A binder for this DsbA family protein has to handle two kinds of chemistry at once. The site contains methionines and aromatic rings, with acidic and basic side chains close by, so the greasy surface has to be covered without burying charges that have no partner.

Target sequence: MVTVHYFFDPMCGWCYGATPLAEILQVAPNINLVLHAGGMIHRREMDDDFRTMAQGFDKKIALQTGQLFSKEYRDRLSSNKTIILDSYITAQAVSVMEQLCGRGFDMLKAIQKAHYQLAIDVSDQRILTSIADQLGISQSEWLNLMRLKGVHIVDDIQQSQQLMKQWGVSGFPTFIIEKEGSLAILSHENYYQAHNQFKALINQL

Starting minibinder, 83 residues: MEEVEVKVRVNEAIFRFLSSMFGKNGSEIIKRDDNRYEFRFSFENENGEKIRLDFEYDEDLDFDEEENDRVLDYIFKIIRDLL

The two are predicted to dock like this:
């Protein structure tokens, strides 16, 4: 059993780009994937300058990874509709789903799909509750743990950031292999459209 | 290559955000003579021009949230104008 540490952010476009590779790690029987939410951005509205920058990088991500940035999402970025990014509430949702049933990665994927494909406001806790319901979690259990986790999410993210600093991790996504007390960077970006080669690499860990 | 010096210091939070936006191969940290760092982002704009942005990185700099947002807004404007 090899541990792979995934430093991620739910609002990070390159993390969405890496999700097919992260899923290969998640389902690999020899891999224990550990999620570390890094708090890329505090809750804020995307203004026109930010949207223009995001559109530019989204095109590069789509080209390199093959991930779908839907017409609905791209139209929303070009509109005057409010868009709020919140790395903390979305990380909180991932953490709660992981705590409840070990499906934090499924929650991450669902948040990314809602944001990048369905053009849905994932900063809205009602939306996060609806996603949790679709994943089989009762509303009352979800809301209770979201409230309790809200007290600690900042500390959890700070712990991830301290670990990033200790391990020389500067941004997201980053995959760190931990095996027999040694750490190594997994250079996943070489495999964005080479999934069979990535599976072969992972099987040999 | 067009070199653009950004005359604003960035803290660790802004550094993590920018590193994540540019991706794995788009950023570089260069240590200076003191406790200061030069933080470089590189990208190619829609016209095929190669752009390099240089920031002064200070890991100990403490911005409140309002100042952090103003610094990000300034950086977004700079990047937009160069795309």
């Amino acid at each position: 059993m090899v541990t792979v540490h995934y430093f991620f952010d739910p609002m990070c476009g390159w993390c969405y780009g890496a999700t097919p590779l992260a899923e290969i790690l998640q389902v690999a029987p020899n891999i224990n994937l550990v999620l570390h939410a890094g708090g890329m951005i505090h809750r804020r509205e995307m203004d026109d300058d930010f949207r223009t920058m995001a559109q530019g990088f989204d095109k590069k991500i789509a080209l390199q990874t093959g991930q779908l940035f839907s017409k609905e999402y791209r139209d929303r970025l070009s509109s005057n509709k409010t868009i709020i990014l919140d790395s903390y509430i979305t990380a909180q949702a991932v953490s709660v789903m992981e705590q409840l049933c070990g499906r934090g990665f499924d929650m991450l994927k669902a948040i990314q799909k809602a944001h990048y494909q369905l053009a849905i406001d994932v900063s809205d806790q009602r939306i996060l509750t609806s996603i949790a319901d679709q994943l089989g979690i009762s509303q009352s259990e979800w809301l209770n743990l979201m409230r309790l986790k809200g007290v600690h999410i900042v500390d959890d993210i700070q712990q991830s950031q301290q670990l990033m600093k200790q391990w020389g991790v500067s941004g997201f996504p980053t995959f760190i292999i931990e095996k027999e007390g040694s750490l190594a960077i997994l250079s996943h970006e070489n495999y964005y459209q080479a999934h069979n080669q990535f599976k072969a690499l992972i099987n040999q860990l | 290559m067009e070199e653009v010096e950004v005359k604003v210091r960035v803290n660790e939070a802004i550094f993590r955000f920018l590193s994540s936006m540019f991706g794995k191969n788009g950023s570089e940290i260069i240590k200076r003579d003191d406790n200061r760092y030069e933080f470089r982002f590189s990208f190619e704009n829609e016209n095929g021009e190669k752009i390099r942005l240089d920031f002064e990185y200070d890991e100990d700099l403490d911005f409140d949230e309002e100042e952090n947002d103003r610094v990000l807004d300034y950086i977004f404007k700079i990047i937009r104008d160069l795309l």

All structures and outcomes here are computed, with each change judged from a predicted interface and not from an experiment. Every step alters the working design, meaning the best binder so far, and its substitutions carry forward only where noted.

## Step 1: F15Q/S20W

F15Q/S20W gives a far poorer predicted binder. Originally, binder F15 rests on target S170, while binder S20 fits against target M40 and F172 and hydrogen-bonds to the latter's backbone. Tryptophan may be too bulky for that space, but the variant cannot be placed reliably, and either substitution could be responsible.

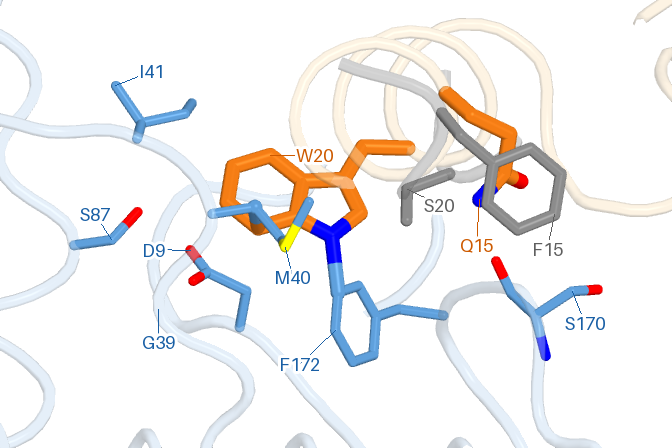
F15Q/S20W near target M40, S170 and F172, with old side chains in gray, new ones in orange and target residues in blue. Dashes in these pictures mark polar contacts in a single prediction; some don't hold up in repeat predictions, and the text doesn't count them.

## Step 2: E59T/F76Y

With E59T/F76Y, predicted affinity falls. Binder F76, on helix 2, lies against target D49, F50 and M53; tyrosine keeps the last two but trades D49 for R44. Threonine loses the salt bridge from binder E59 to target K165. The cost could come from the missing charge pair or from accommodating a hydroxyl beside nonpolar side chains.

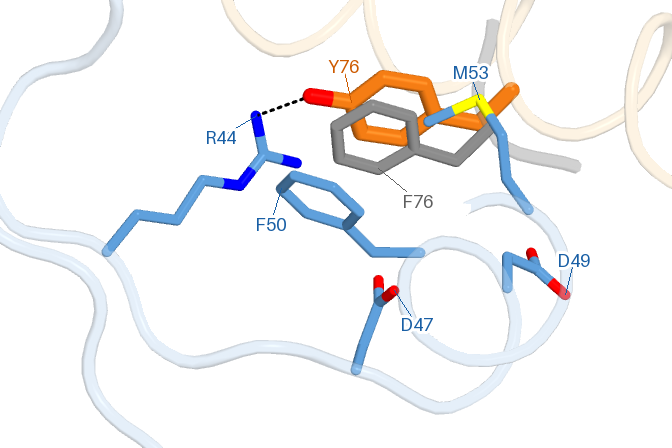
F76Y among target R44, D49, F50 and M53.

## Step 3: M21Y/D73S

M21Y/D73S leaves predicted affinity about the same. Binder Y21 keeps methionine's backbone hydrogen bond to target W14 and its contact with M53, and also reaches target M40, F50, A54 and F57. Meanwhile, binder D73's salt bridge to target R44 becomes a serine hydrogen bond, and binder S20 loses its hold on target F172. Gains and losses may cancel.

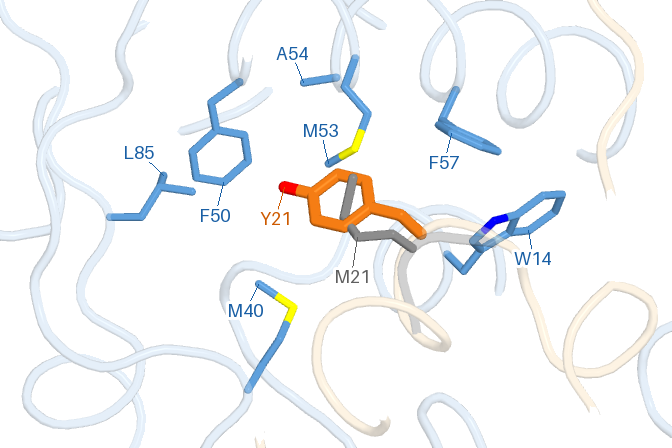
M21Y with target W14, M40, F50, M53, A54 and F57.

## Step 4: F22I/E65Q

The calculation favors F22I/E65Q, which becomes the working design. Binder I22 covers target F57, as phenylalanine did. Binder E65 only grazed target H42, whereas glutamine settles against it and hydrogen-bonds to the backbone of target R43. Binder K24 also gains a salt bridge to target E189. These polar contacts are a plausible source of the gain, though neither substitution is tested alone.

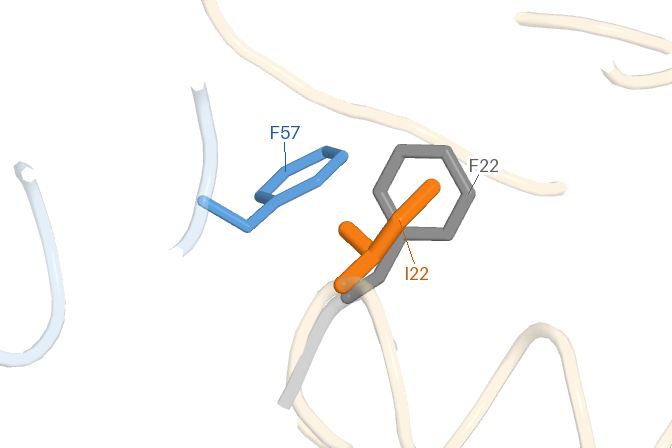
F22I beside target F57.

## Step 5: G23A/F43L/F76M

G23A/F43L/F76M is predicted to be harmful. Binder M76 retains target M53 but loses D49 and F50, and binder L43 gives up the contact that phenylalanine made with target F57. Binder A23 finds no lasting partner. Removing both rings probably leaves the target's nonpolar surface less well covered.

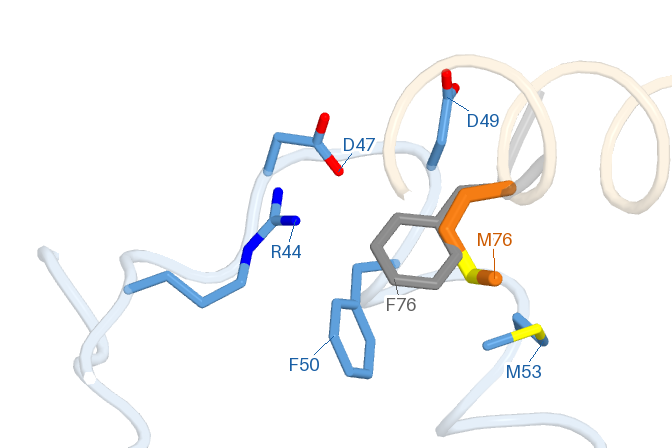
F76M near target D49, F50 and M53.

## Step 6: K24P/N25E

K24P/N25E is predicted to be harmless. Binder K24 hydrogen-bonds to target T174 and the backbone of P173, and pairs with target E189. Proline loses all of this, while binder position 25 stays unengaged. Such polar contacts may be worth little overall because water competes for them.

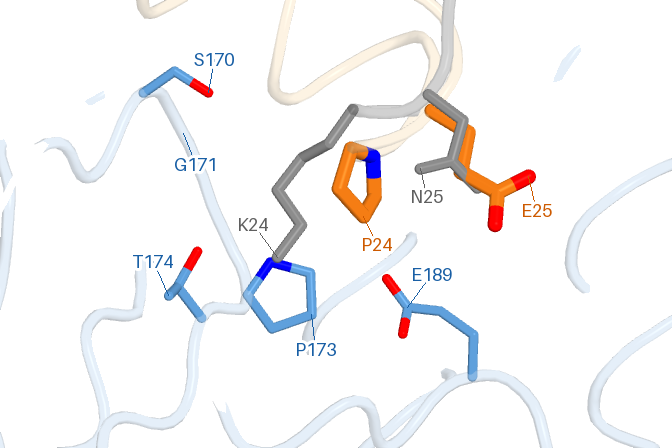
K24P/N25E alongside target P173, T174 and E189.

## Step 7: M21Q/K24I/R80Q

Predicted affinity hardly moves with M21Q/K24I/R80Q. Binder Q21 holds on to target W14 and M53 but not M40, and binder I24 swaps lysine's polar contacts for packing against target G171 and F172. Binder Q80 still lies along target D49 and T52 without arginine's salt bridge, which suggests that this charge is dispensable.

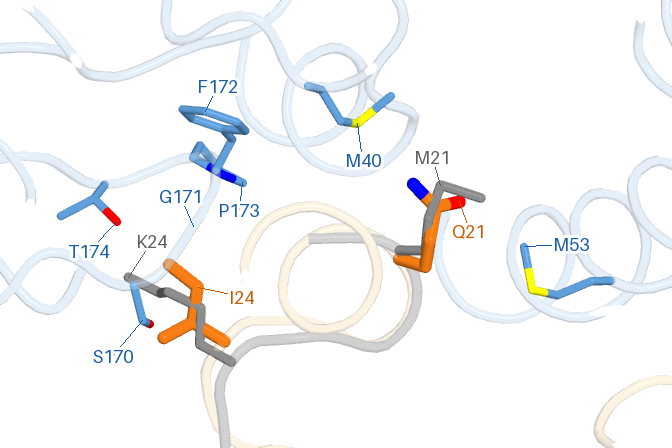
M21Q/K24I with target M40, M53, G171 and F172.

## Step 8: S19A/D60L

The calculation is indifferent to S19A/D60L. Binder S19 only brushes target S170, and alanine is similarly peripheral, skimming S170 and G171. Binder position 60 has no persistent contact in either form, so there seems little to gain or lose.

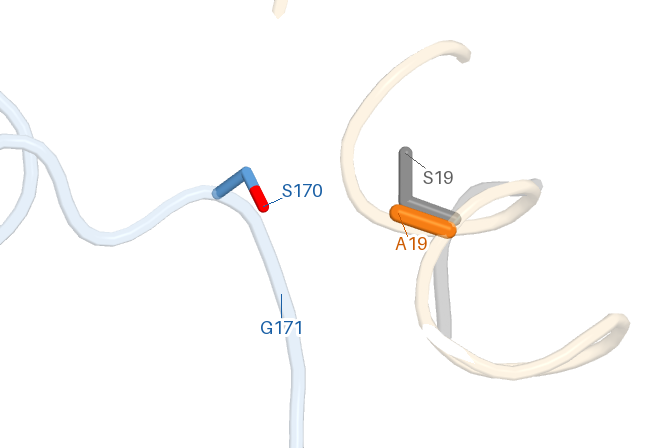
S19A next to target S170 and G171.

## Step 9: L72I/F76H

L72I/F76H makes a poorer predicted binder. Binder position 72 remains at the fringe of target R44, and binder H76 meets the same target D49, F50 and M53 as before. Elsewhere, binder F17 loses target M53, and binder Q65 loses its bond to target R43.

Tyrosine, methionine and histidine at binder position 76 have now all appeared in disfavored variants. Each came with other changes, but together they suggest a preference for a fully nonpolar ring.

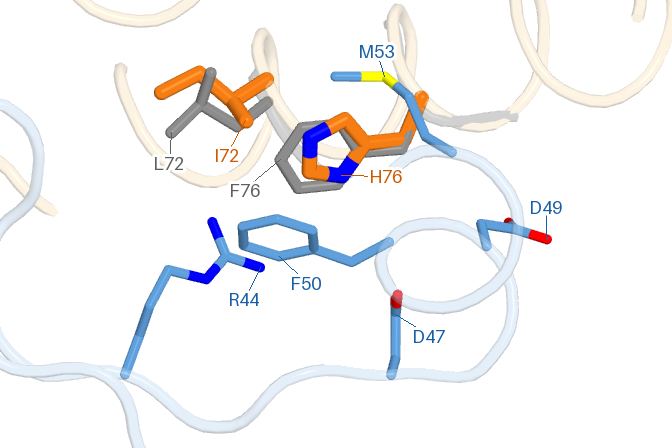
L72I/F76H near target R44, D49, F50 and M53.

## Step 10: K7P/N25E

K7P/N25E has no clear effect on predicted affinity. Binder position 7 makes no stable contact with the target either way. Binder E25 comes near the like charge of target E189, and binder E44 loses its backbone hydrogen bond to target K60, apparently at little cost.

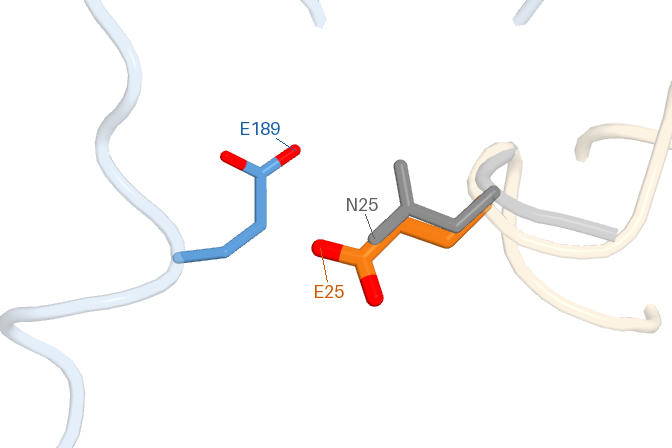
N25E beside target E189.

## Step 11: E12K/R80K/L83Y

E12K/R80K/L83Y is neither a better nor a poorer predicted binder. Binder K80 reproduces arginine's packing and its salt bridge to target D49. Binder Y83 reaches target G56 and bonds to its backbone, where leucine only skimmed target T52 and M53. Repulsion between binder K12 and target K165 may offset that gain.

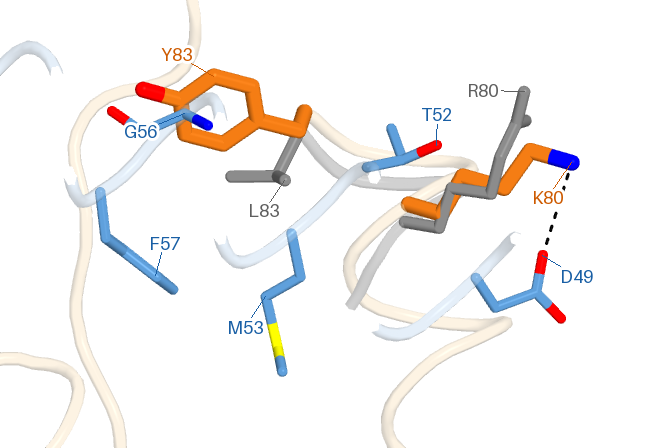
R80K/L83Y along target D49, T52, M53 and G56.

## Step 12: K24R/E59Q

With K24R/E59Q, predicted affinity holds roughly level. Binder R24 keeps the salt bridge to target E189 and touches target I185, but drops lysine's hydrogen bonds. Binder Q59 gives up the salt bridge to target K165. Tolerance of that loss hints that F76Y was the costlier part of step 2.

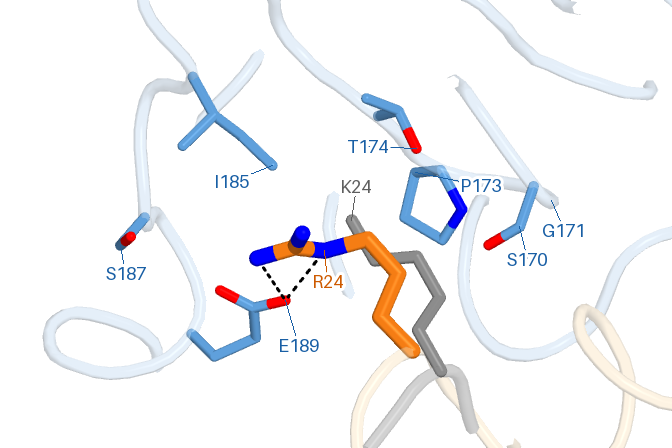
K24R among target P173, T174, I185 and E189.

## Step 13: M21Y/D33G/R80K

M21Y/D33G/R80K is predicted to be helpful, and all three enter the working design. Binder Y21 adds target F50, A54 and F57 to methionine's contacts. Binder K80 preserves the pairing with target D49, and binder position 33 stays out of contact. Target F172 now meets binder R16 in place of S20.

Broader nonpolar coverage by tyrosine is the likeliest explanation, although it is not isolated. The same substitution brought no net gain in step 3, where the background differed and binder D73 was also replaced.

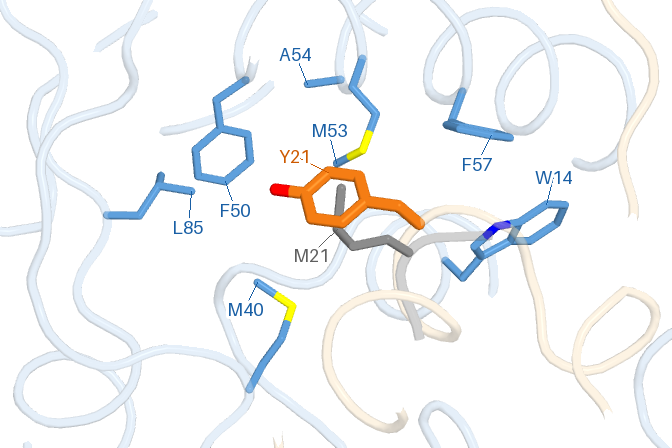
M21Y surrounded by target W14, M40, F50, M53, A54 and F57.

## Step 14: F17V/F39V

Predicted affinity rises with F17V/F39V, and both are carried forward. Binder F17 lay against target M40, I41, F50 and M53, whereas valine touches only I41. Binder position 39 has no lasting target contact before or after.

Packing shifts elsewhere: binder R16, K77 and I79 gain target M40, D49 and F57, respectively, while a few contacts disappear, including binder Y21 with target F57. A smaller residue might ease crowding beside Y21, but the contacts do not clearly explain the improvement.

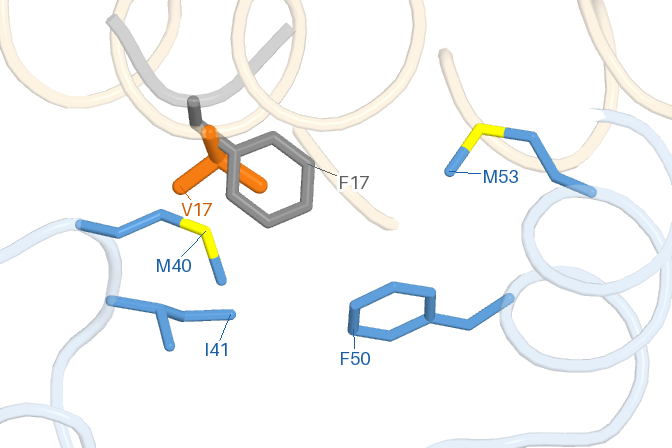
F17V with target M40, I41, F50 and M53.

## Step 15: E12P/I79V

E12P/I79V comes out about even in the calculation. Binder V79 still reaches target M53 and F57 despite being shorter. Proline removes the salt bridge from binder E12 to target K165, again suggesting that this lysine needs no partner from the binder.

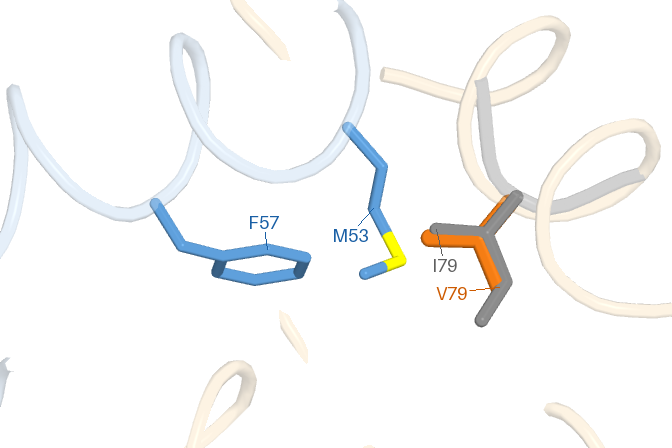
I79V beside target M53 and F57.

## What this target wants

The best design comes from step 14 and is a far better predicted binder than the start. It carries F17V/M21Y/F22I/D33G/F39V/E65Q/R80K, and its interface is modelled with confidence.

Final sequence: MEEVEVKVRVNEAIFRVLSSYIGKNGSEIIKRGDNRYEVRFSFENENGEKIRLDFEYDEDLDFDQEENDRVLDYIFKIIKDLL

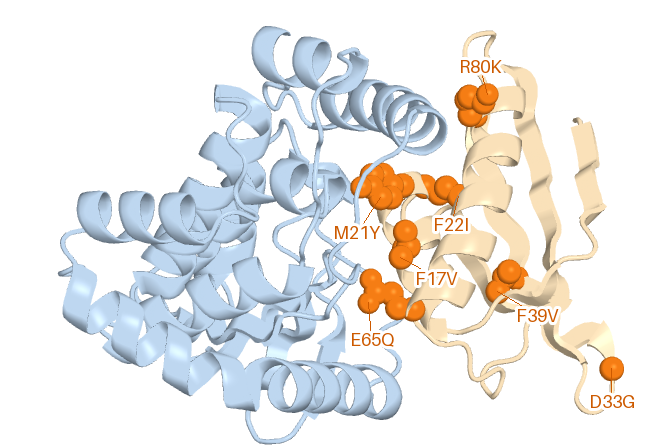
The final complex, with the target in pale blue, the binder in pale orange and side chains that differ from the start as orange spheres.

The predictions favor well-fitted nonpolar coverage of target M40, F50, M53 and F57. On the binder, that means phenylalanine at 76 and, in the best combination, tyrosine at 21 beside a small valine at 17. Binder I22, F43 and either isoleucine or valine at 79 complete the cover.

Around this core, the favored design has binder Q65 bonding to the backbone of target R43, and acidic binder residues at 69 and 73 pairing with target R44, though their individual value is untested. Salt bridges from binder positions 12, 24, 59 and 80 appear more negotiable.

The predictions argue against replacing binder F76 with a more polar ring or a flexible chain, and most strongly against combining a bulky residue at binder position 20 with the loss of F15.